# Editing an antibody Fv against a resolvase/invertase-type recombinase

Our target is a Streptomycetaceae protein containing a resolvase/invertase-type recombinase catalytic domain.

Target sequence: MNHKTSVAYGYMRVFCDVTSQQVLAMEARIHRFAQVERLQLVSIYNEFVNGDQSVFNDLVTEVKRASAEVVIVPSLRHFSRNGLLQSLMLSRLEDAAGVEVLTLKEDGADREVPQ

Starting Fv, with each chain numbered sequentially: VH: EVKLDETGGGLVQPGRPMKLSCVASGFDFNNYRMNWVRQSPEKGLEWVAQIFGLDGEVETYYSDSVKGRFTISRDDSKSSVYLQMNNLRAEDMGIYYCTSQTYLSTYWGQGTLVTVSA VL: DVVMTQTPLSLPVSLGDQASISCRSSQSLLHSNGNRRLHWYLQKPGQSPKLLIYKVSNRFSGVPDRFSGSGSGTDFTLKISRVEAEDLGVYFCSQHLQSSSTFGGGTKLEIK

Here is the predicted structure of the unmutated complex.
Amino acid sequence: MNHKTSVAYGYMRVFCDVTSQQVLAMEARIHRFAQVERLQLVSIYNEFVNGDQSVFNDLVTEVKRASAEVVIVPSLRHFSRNGLLQSLMLSRLEDAAGVEVLTLKEDGADREVPQ
Amino acid sequence: EVKLDETGGGLVQPGRPMKLSCVASGFDFNNYRMNWVRQSPEKGLEWVAQIFGLDGEVETYYSDSVKGRFTISRDDSKSSVYLQMNNLRAEDMGIYYCTSQTYLSTYWGQGTLVTVSA
Amino acid sequence: DVVMTQTPLSLPVSLGDQASISCRSSQSLLHSNGNRRLHWYLQKPGQSPKLLIYKVSNRFSGVPDRFSGSGSGTDFTLKISRVEAEDLGVYFCSQHLQSSSTFGGGTKLEIK
């Protein structure tokens, strides 16, 4: 039993101007990210209501119940654009639920220049 | 069965360029998180650069000591990662390792020696 | 910046001894954006580093159970219950963020 697969969940906020195709594309990116990182992705939680955290609260409950190790988000702005609230939501996952938050896009990244 | 094979090291004068290559096999290379890490007696192990691609979107990251001088790149059709090193300095000398990183693990190549000598 | 400090720098042992290596981080690994990804690597003479323990206490595939890792926050320990000849080399701890890594200075495990 020395092989462990880290259990992961996804979370993304669906902003009001996002199409169904864009949601599916982002979910596919989360799935591919999990494959690259060798994580077992159980489910992706989508928050549809602007400013609401009800789905995020459900996620926190589920990751505690499942003893999940990872939550994948597209970027930290999917928690909130407010820096203080973003930090509090991150703390609820990392400190209170004991999960690590991974992002598809990190701040400070240099993009490869085409050509 | 993961294998990472570095090549391209050697002797180079300060201020000159050098390009390292790393060929990966034994895993699905596409979208993997790949790094260069160097080792010297003075500084020990030091992370240099990372390249990560997802959905055709490629992101690169550099340590401050090499930013602006080094460029990491990849060619997915050849399962290869490269490190273009420009304006080499004495502090850049060391063994350069290519690594493949996941959340659970890091695999290392055998390294290629870069010597910077006047 | 997170600094990883290992002690001791050199650890002479006899075969069959227990060995204990310490790694201390300058900042808690519990509350950072990074994680709990404190790993241990072994670099045998003439070889590249190889992953030994990931995420503080998990043995990587093929690593014997005489190796164990523990710790939390800023203080981490690698223990070898009975040192064998194949265990000799330099041990590194590392802290891994998503896009970067910081390594300890190493501890050389060597025969007295």
């Amino acid at each position: 039993m020395n092989h462990k697969t880290s259990v992961a969940y996804g979370y993304m906020r669906v902003f009001c101007d996002v199409t169904s195709q864009q949601v599916l594309a982002m979910e596919a990116r989360i799935h591919r990210f999990a494959q690259v990182e060798r994580l077992q992705l159980v489910s992706i939680y989508n928050e549809f209501v602007n400013g609401d955290q009800s789905v995020f609260n459900d996620l926190v409950t589920e990751v505690k119940r499942a003893s999940a190790e990872v939550v994948i988000v597209p970027s930290l702005r999917h928690f909130s654009r407010n820096g203080l609230l973003q930090s509090l939501m991150l703390s609820r996952l990392e400190d209170a639920a004991g999960v690590e938050v991974l992002t598809l896009k990190e701040d400070g990244a240099d993009r490869e220049v085409p050509q | 069965e993961v294998k990472l094979d570095e090549t391209g090291g050697g002797l180079v004068q300060p201020g000159r360029p050098m390009k390292l290559s790393c060929v990966a096999s034994g895993f699905d290379f596409n979208n993997y998180r790949m790094n260069w890490v160097r080792q010297s007696p003075e500084k020990g192990l030091e992370w240099v650069a990372q390249i990560f691609g997802l959905d055709g979107e490629v992101e690169t990251y550099y340590s401050d000591s090499v930013k602006g001088r080094f460029t990491i790149s990849r060619d997915d059709s050849k399962s290869s990662v490269y490190l273009q090193m420009n304006n080499l300095r004495a502090e850049d000398m060391g063994i350069y390792y290519c690594t493949s990183q996941t959340y659970l693990s890091t695999y290392w190549g055998q390294g290629t020696l870069v010597t910077v000598s006047a | 910046d997170v600094v990883m400090t290992q002690t001791p720098l050199s650890l002479p042992v006899s075969l069959g001894d227990q060995a204990s290596i310490s790694c201390r981080s300058s900042q808690s690994l519990l509350h950072s954006n990074g994680n709990r990804r404190l790993h241990w690597y072994l670099q045998k003479p003439g070889q590249s580093p190889k992953l030994l323990i990931y995420k503080v206490s998990n043995r990587f595939s093929g690593v014997p159970d005489r190796f164990s890792g523990s710790g939390s926050g800023t203080d981490f320990t690698l223990k070898i219950s009975r040192v064998e000849a194949e265990d000799l080399g330099v041990y590194f701890c590392s802290q891994h963020l998503q896009s970067s890594s910081t390594f300890g200075g190493g501890t050389k495990l060597e025969i007295k």

None of these binders has been made or tested; every structure and binding effect is a prediction.

## Heavy L54P+D55G+T102V

With heavy L54P+D55G+T102V, the modelled complex seems far more loosely bound. In our starting parent, heavy Leu54 in CDR-H2 rests against the target's helical Arg32 and Phe33, while heavy Asp55 forms salt bridges with target Arg29 and Arg32. Heavy Thr102, in CDR-H3, lies against target Glu37 and Arg38.

This design cannot be placed reliably on the target. Glycine removes a charge, proline constrains the backbone and valine drops a hydroxyl, but we cannot separate their effects. The parent stays.

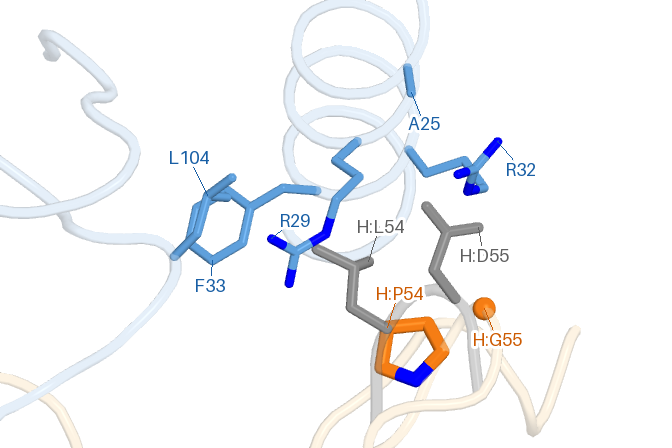
Heavy L54P+D55G overlaid on the parent's pose, with old side chains gray, new ones orange and target residues, including Arg29, Arg32 and Phe33, blue. Throughout, dashed lines are the polar contacts of just the one model drawn; the text goes by what most predictions agree on, which may be fewer bonds.

## Heavy Y103L

Heavy Y103L is predicted to weaken binding sharply. Look at what this CDR-H3 tyrosine does: it nestles among target Leu39, Val70, Glu100 and Leu102, and hydrogen-bonds to Glu100 and, through backbone, to Glu37. With leucine, no dependable pose emerges. The site probably needs the ring's reach, its hydroxyl or both, so we keep tyrosine.

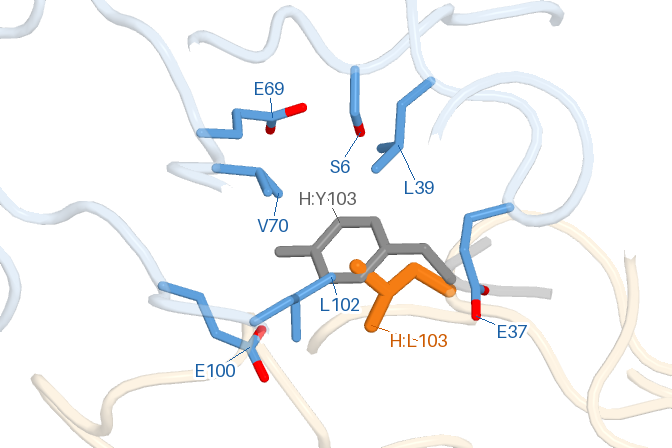
Heavy Y103L overlaid on the parent's pose, near target Glu37, Leu39, Val70, Glu100 and Leu102.

## Heavy D55Y+E57Q

With heavy D55Y+E57Q, the binder appears in the model to bind much less tightly. Both CDR-H2 acids pair with target Arg29, and heavy Asp55 also reaches target Arg32. The replacements are neutral, and the binder's placement becomes uncertain. Losing negative charge opposite two arginines is a plausible cause. The parent stands.

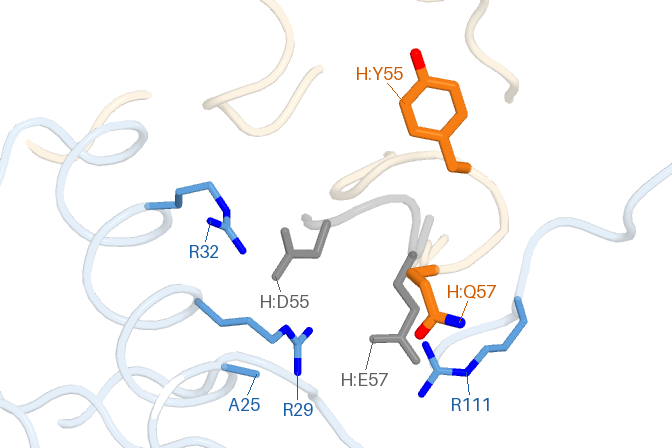
Heavy D55Y+E57Q overlaid on the parent's pose, beside target Arg29 and Arg32.

## Heavy F27Y

Following heavy F27Y, the complex is predicted to be more stable. Neither ring at this CDR-H1 position makes lasting contact with the target. The binder does settle differently: heavy Tyr32 loses its hydrogen bond to target Arg38, and heavy Glu59 leaves target Lys105. Those losses don't explain a gain, but this design becomes the parent.

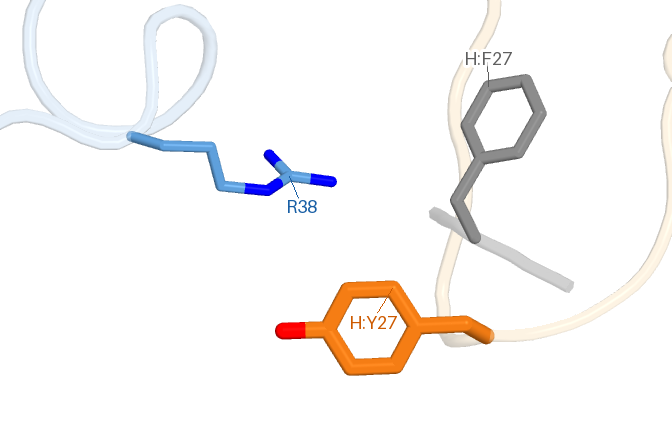
Heavy F27Y near target Arg38, with the earlier binder overlaid on the new pose.

## Heavy S105F

In the heavy S105F variant, the predicted hold on the target is far weaker. This CDR-H3 serine has no consistent target partner, yet the bulky replacement leaves the docking unresolved. The contacts offer no explanation, and the parent is unchanged.

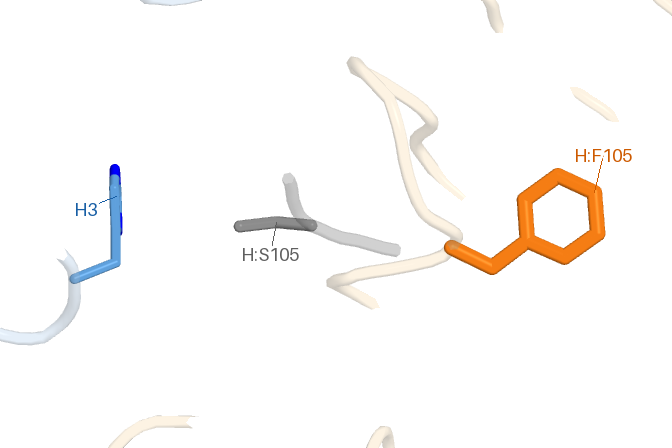
Heavy S105F overlaid on the parent's pose, near target His3.

## Heavy S105G

As far as predicted binding goes, heavy S105G is strongly detrimental. Here the same serine loses its side chain altogether, and again we get no trustworthy pose. With no direct contact to lose, the cause may lie within the loop. We stay with the parent.

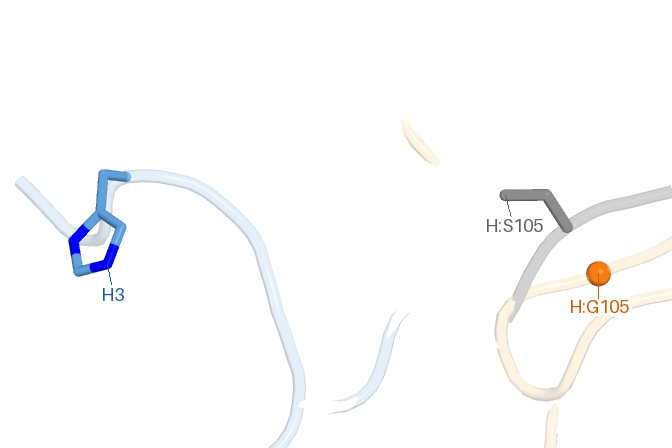
Heavy S105G near target His3.

## Heavy L54F+E59D+S105F

With heavy L54F+E59D+S105F, the modelled complex seems more tightly bound. Heavy Phe54 keeps leucine's contacts with target Arg32 and Phe33 and adds Val36, as suits a broader ring on a partly hydrophobic helix face. At heavy 59, glutamate had been resting on target Ala109; the shorter aspartate just grazes target Lys105. Heavy Phe105 finds no regular partner, while heavy Tyr103 gains a hydrogen bond between its backbone and that of target Glu37.

Notice that S105F, so costly alone, is tolerated in this company. Phe54 is a tempting explanation for the gain, but nothing isolates it. All three edits enter the parent.

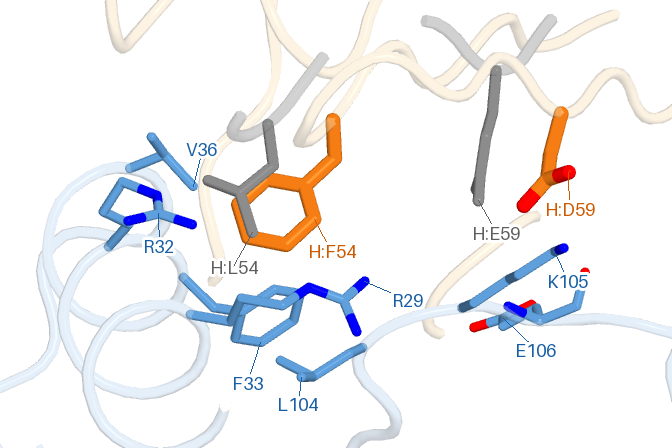
Heavy L54F+E59D with target residues including Arg32, Phe33, Val36 and Lys105.

## Heavy D55S + light S99N

Heavy D55S + light S99N is expected to weaken binding greatly. Serine cannot replace heavy Asp55's salt bridges to target Arg29 and Arg32, and asparagine alters light Ser99, the CDR-L3 residue that hydrogen-bonds to target Glu106. No convincing pose remains. Every design lacking Asp55 so far has fared badly, which suggests its charge matters, though other edits always came along. We retain the parent.

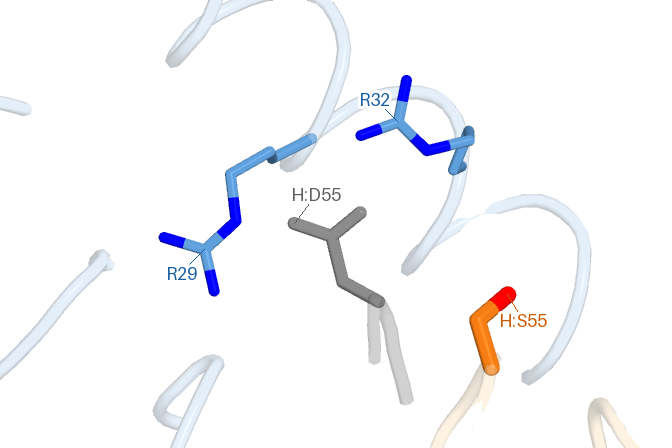
Heavy D55S overlaid on the parent's pose, facing target Arg29 and Arg32.

## Heavy Y32S + light F60L

With heavy Y32S + light F60L, the binder appears in the model to bind more tightly. In CDR-H1, heavy Tyr32 had leaned on target Val36, which serine only brushes. Light position 60, in CDR-L2, makes no sustained contact with either side chain.

Elsewhere, heavy Phe54 picks up target Arg29, while heavy Tyr103 loses its packing against target Glu100 and Leu102. Smaller side chains may let the loops settle differently, but this mixed exchange doesn't clearly explain the gain. Both edits are carried forward.

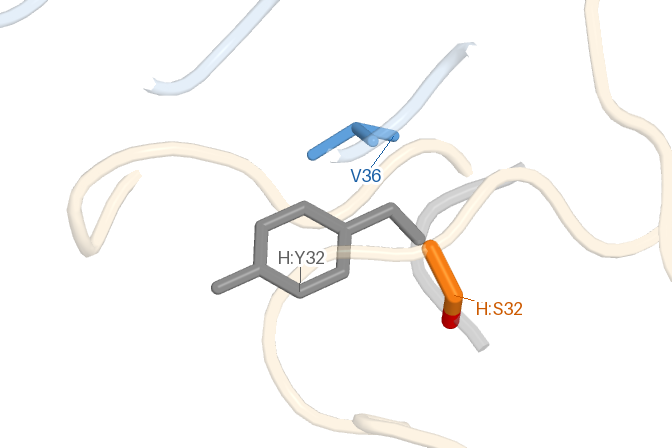
Heavy Y32S beside target Val36.

## Heavy Y27F

Following heavy Y27F, the computed complex is more stable. Both rings merely skim target Arg38. Heavy Asp55 now also lies against target Arg32, and heavy Phe105 meets target Lys4. Meanwhile, heavy Asp59 loses contact with target Ala109, and heavy Thr60 its hydrogen bonds to target Asp110.

We have just reversed an earlier favorable edit, so the preference here apparently depends on the surrounding residues. This is our new parent.

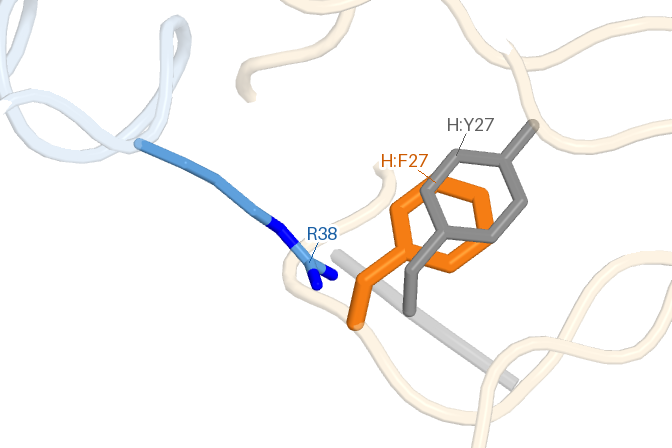
Heavy Y27F near target Arg38.

## Light S101Q

In the light S101Q variant, the predicted hold on the target is essentially unchanged. Neither serine nor the longer glutamine engages the target from this CDR-L3 position. Heavy Tyr61 gains a contact with target Ala109, to no evident benefit, and the parent stays.

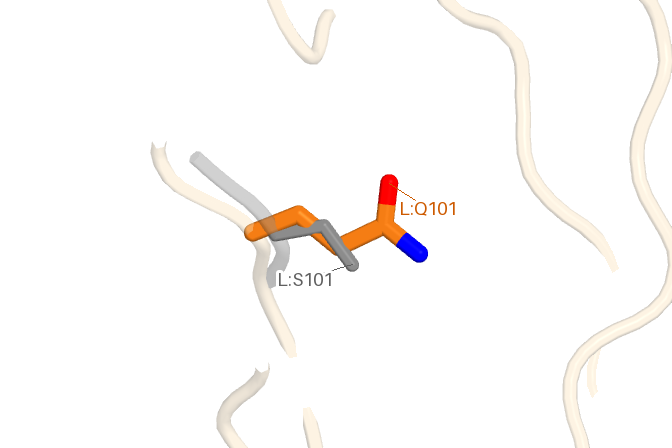
Light S101Q, with no target residue near enough to show.

## Heavy Q101R

As far as predicted binding goes, heavy Q101R is highly detrimental. Neither side chain makes persistent target contact from this CDR-H3 position, but the binder repositions and heavy Asp55 loses its packing against target Arg32. Perhaps the long, charged arginine disturbs the loop that carries heavy Tyr103. We keep glutamine.

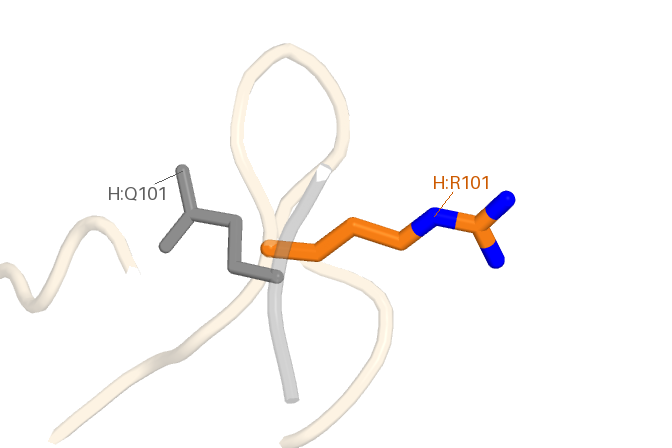
Heavy Q101R, with no target residue within drawing range.

## Light H96R

With light H96R, the modelled complex seems about as tightly bound. Histidine and arginine both lack a steady partner at this CDR-L3 position, so the added charge seems to go unused. Light Arg37 loses its packing against target Glu100 at little apparent cost. The parent remains.

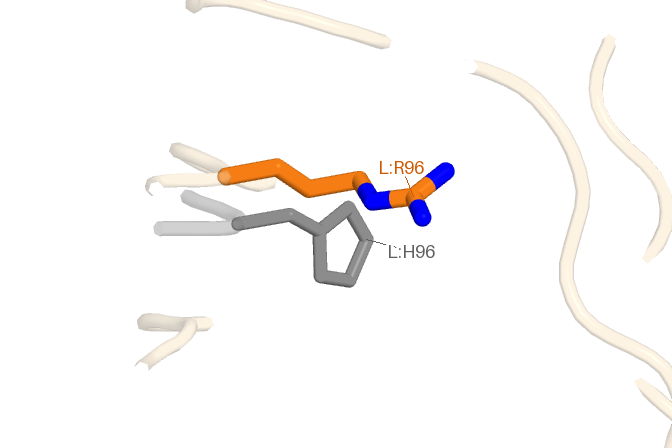
Light H96R, with no target residue close enough to appear.

## Heavy E57D + light Q98L+S99R

Heavy E57D + light Q98L+S99R is predicted to weaken binding. Heavy Glu57 by now pairs with target Lys105, and the shorter aspartate loses that salt bridge. Light Leu98 still touches target Leu102 but cannot make glutamine's hydrogen bond to the backbone of target Thr103. Light Arg99 trades serine's hydrogen bond for a salt bridge and packing with target Glu106, and the binder moves. The losses may outweigh the new pairing, though we cannot apportion blame. None is kept.

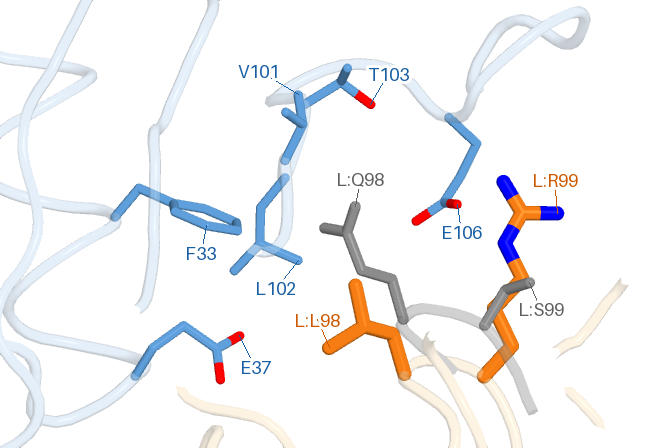
Light Q98L+S99R with target residues including Leu102, Thr103 and Glu106.

## What this target wants

The best design carries heavy Y32S+L54F+E59D+S105F and light F60L. It is predicted to bind far better than the start, with a confidently modelled interface.

Final Fv: VH: EVKLDETGGGLVQPGRPMKLSCVASGFDFNNSRMNWVRQSPEKGLEWVAQIFGFDGEVDTYYSDSVKGRFTISRDDSKSSVYLQMNNLRAEDMGIYYCTSQTYLFTYWGQGTLVTVSA VL: DVVMTQTPLSLPVSLGDQASISCRSSQSLLHSNGNRRLHWYLQKPGQSPKLLIYKVSNRLSGVPDRFSGSGSGTDFTLKISRVEAEDLGVYFCSQHLQSSSTFGGGTKLEIK

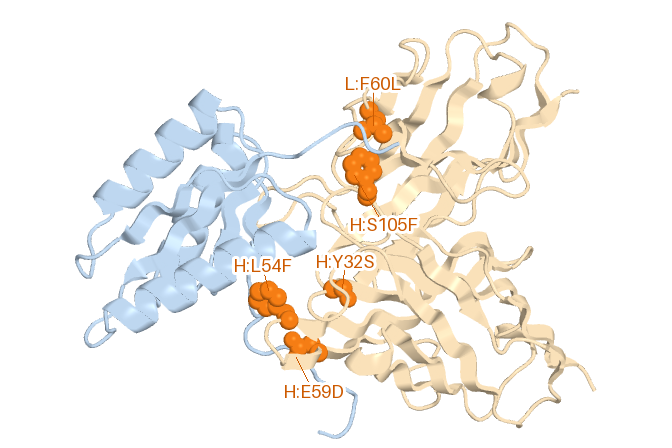
The whole final complex, with the target pale blue, the binder pale orange and side chains that differ from the start as orange spheres.

So what do the predictions favor? Against the target's helix, they favor aromatics flanked by charges. Heavy Phe52 and Phe54 cover target Phe33, heavy Asp55 pairs with target Arg29 and Arg32, and heavy Arg33 with target Glu37. They also favor tyrosine at heavy 103, set among target Leu39, Val70 and Glu100. Nearby, heavy Leu104 and Phe105 rest against target Lys4.

Around these, the favored design matches charges and hydrogen bonds. Heavy Glu57 reaches target Lys105, while light Arg37 and Lys55 meet target Glu100 and Glu69. Light Gln98 bonds to the backbone of target Thr103, and light Ser99 to target Glu106.

The predictions disfavor leucine at heavy 103, arginine at heavy 101 and combinations that strip the acid from heavy 55. At heavy 27 and 105, they favor judging each side chain in context, because the same residue fares differently as the rest of the binder changes.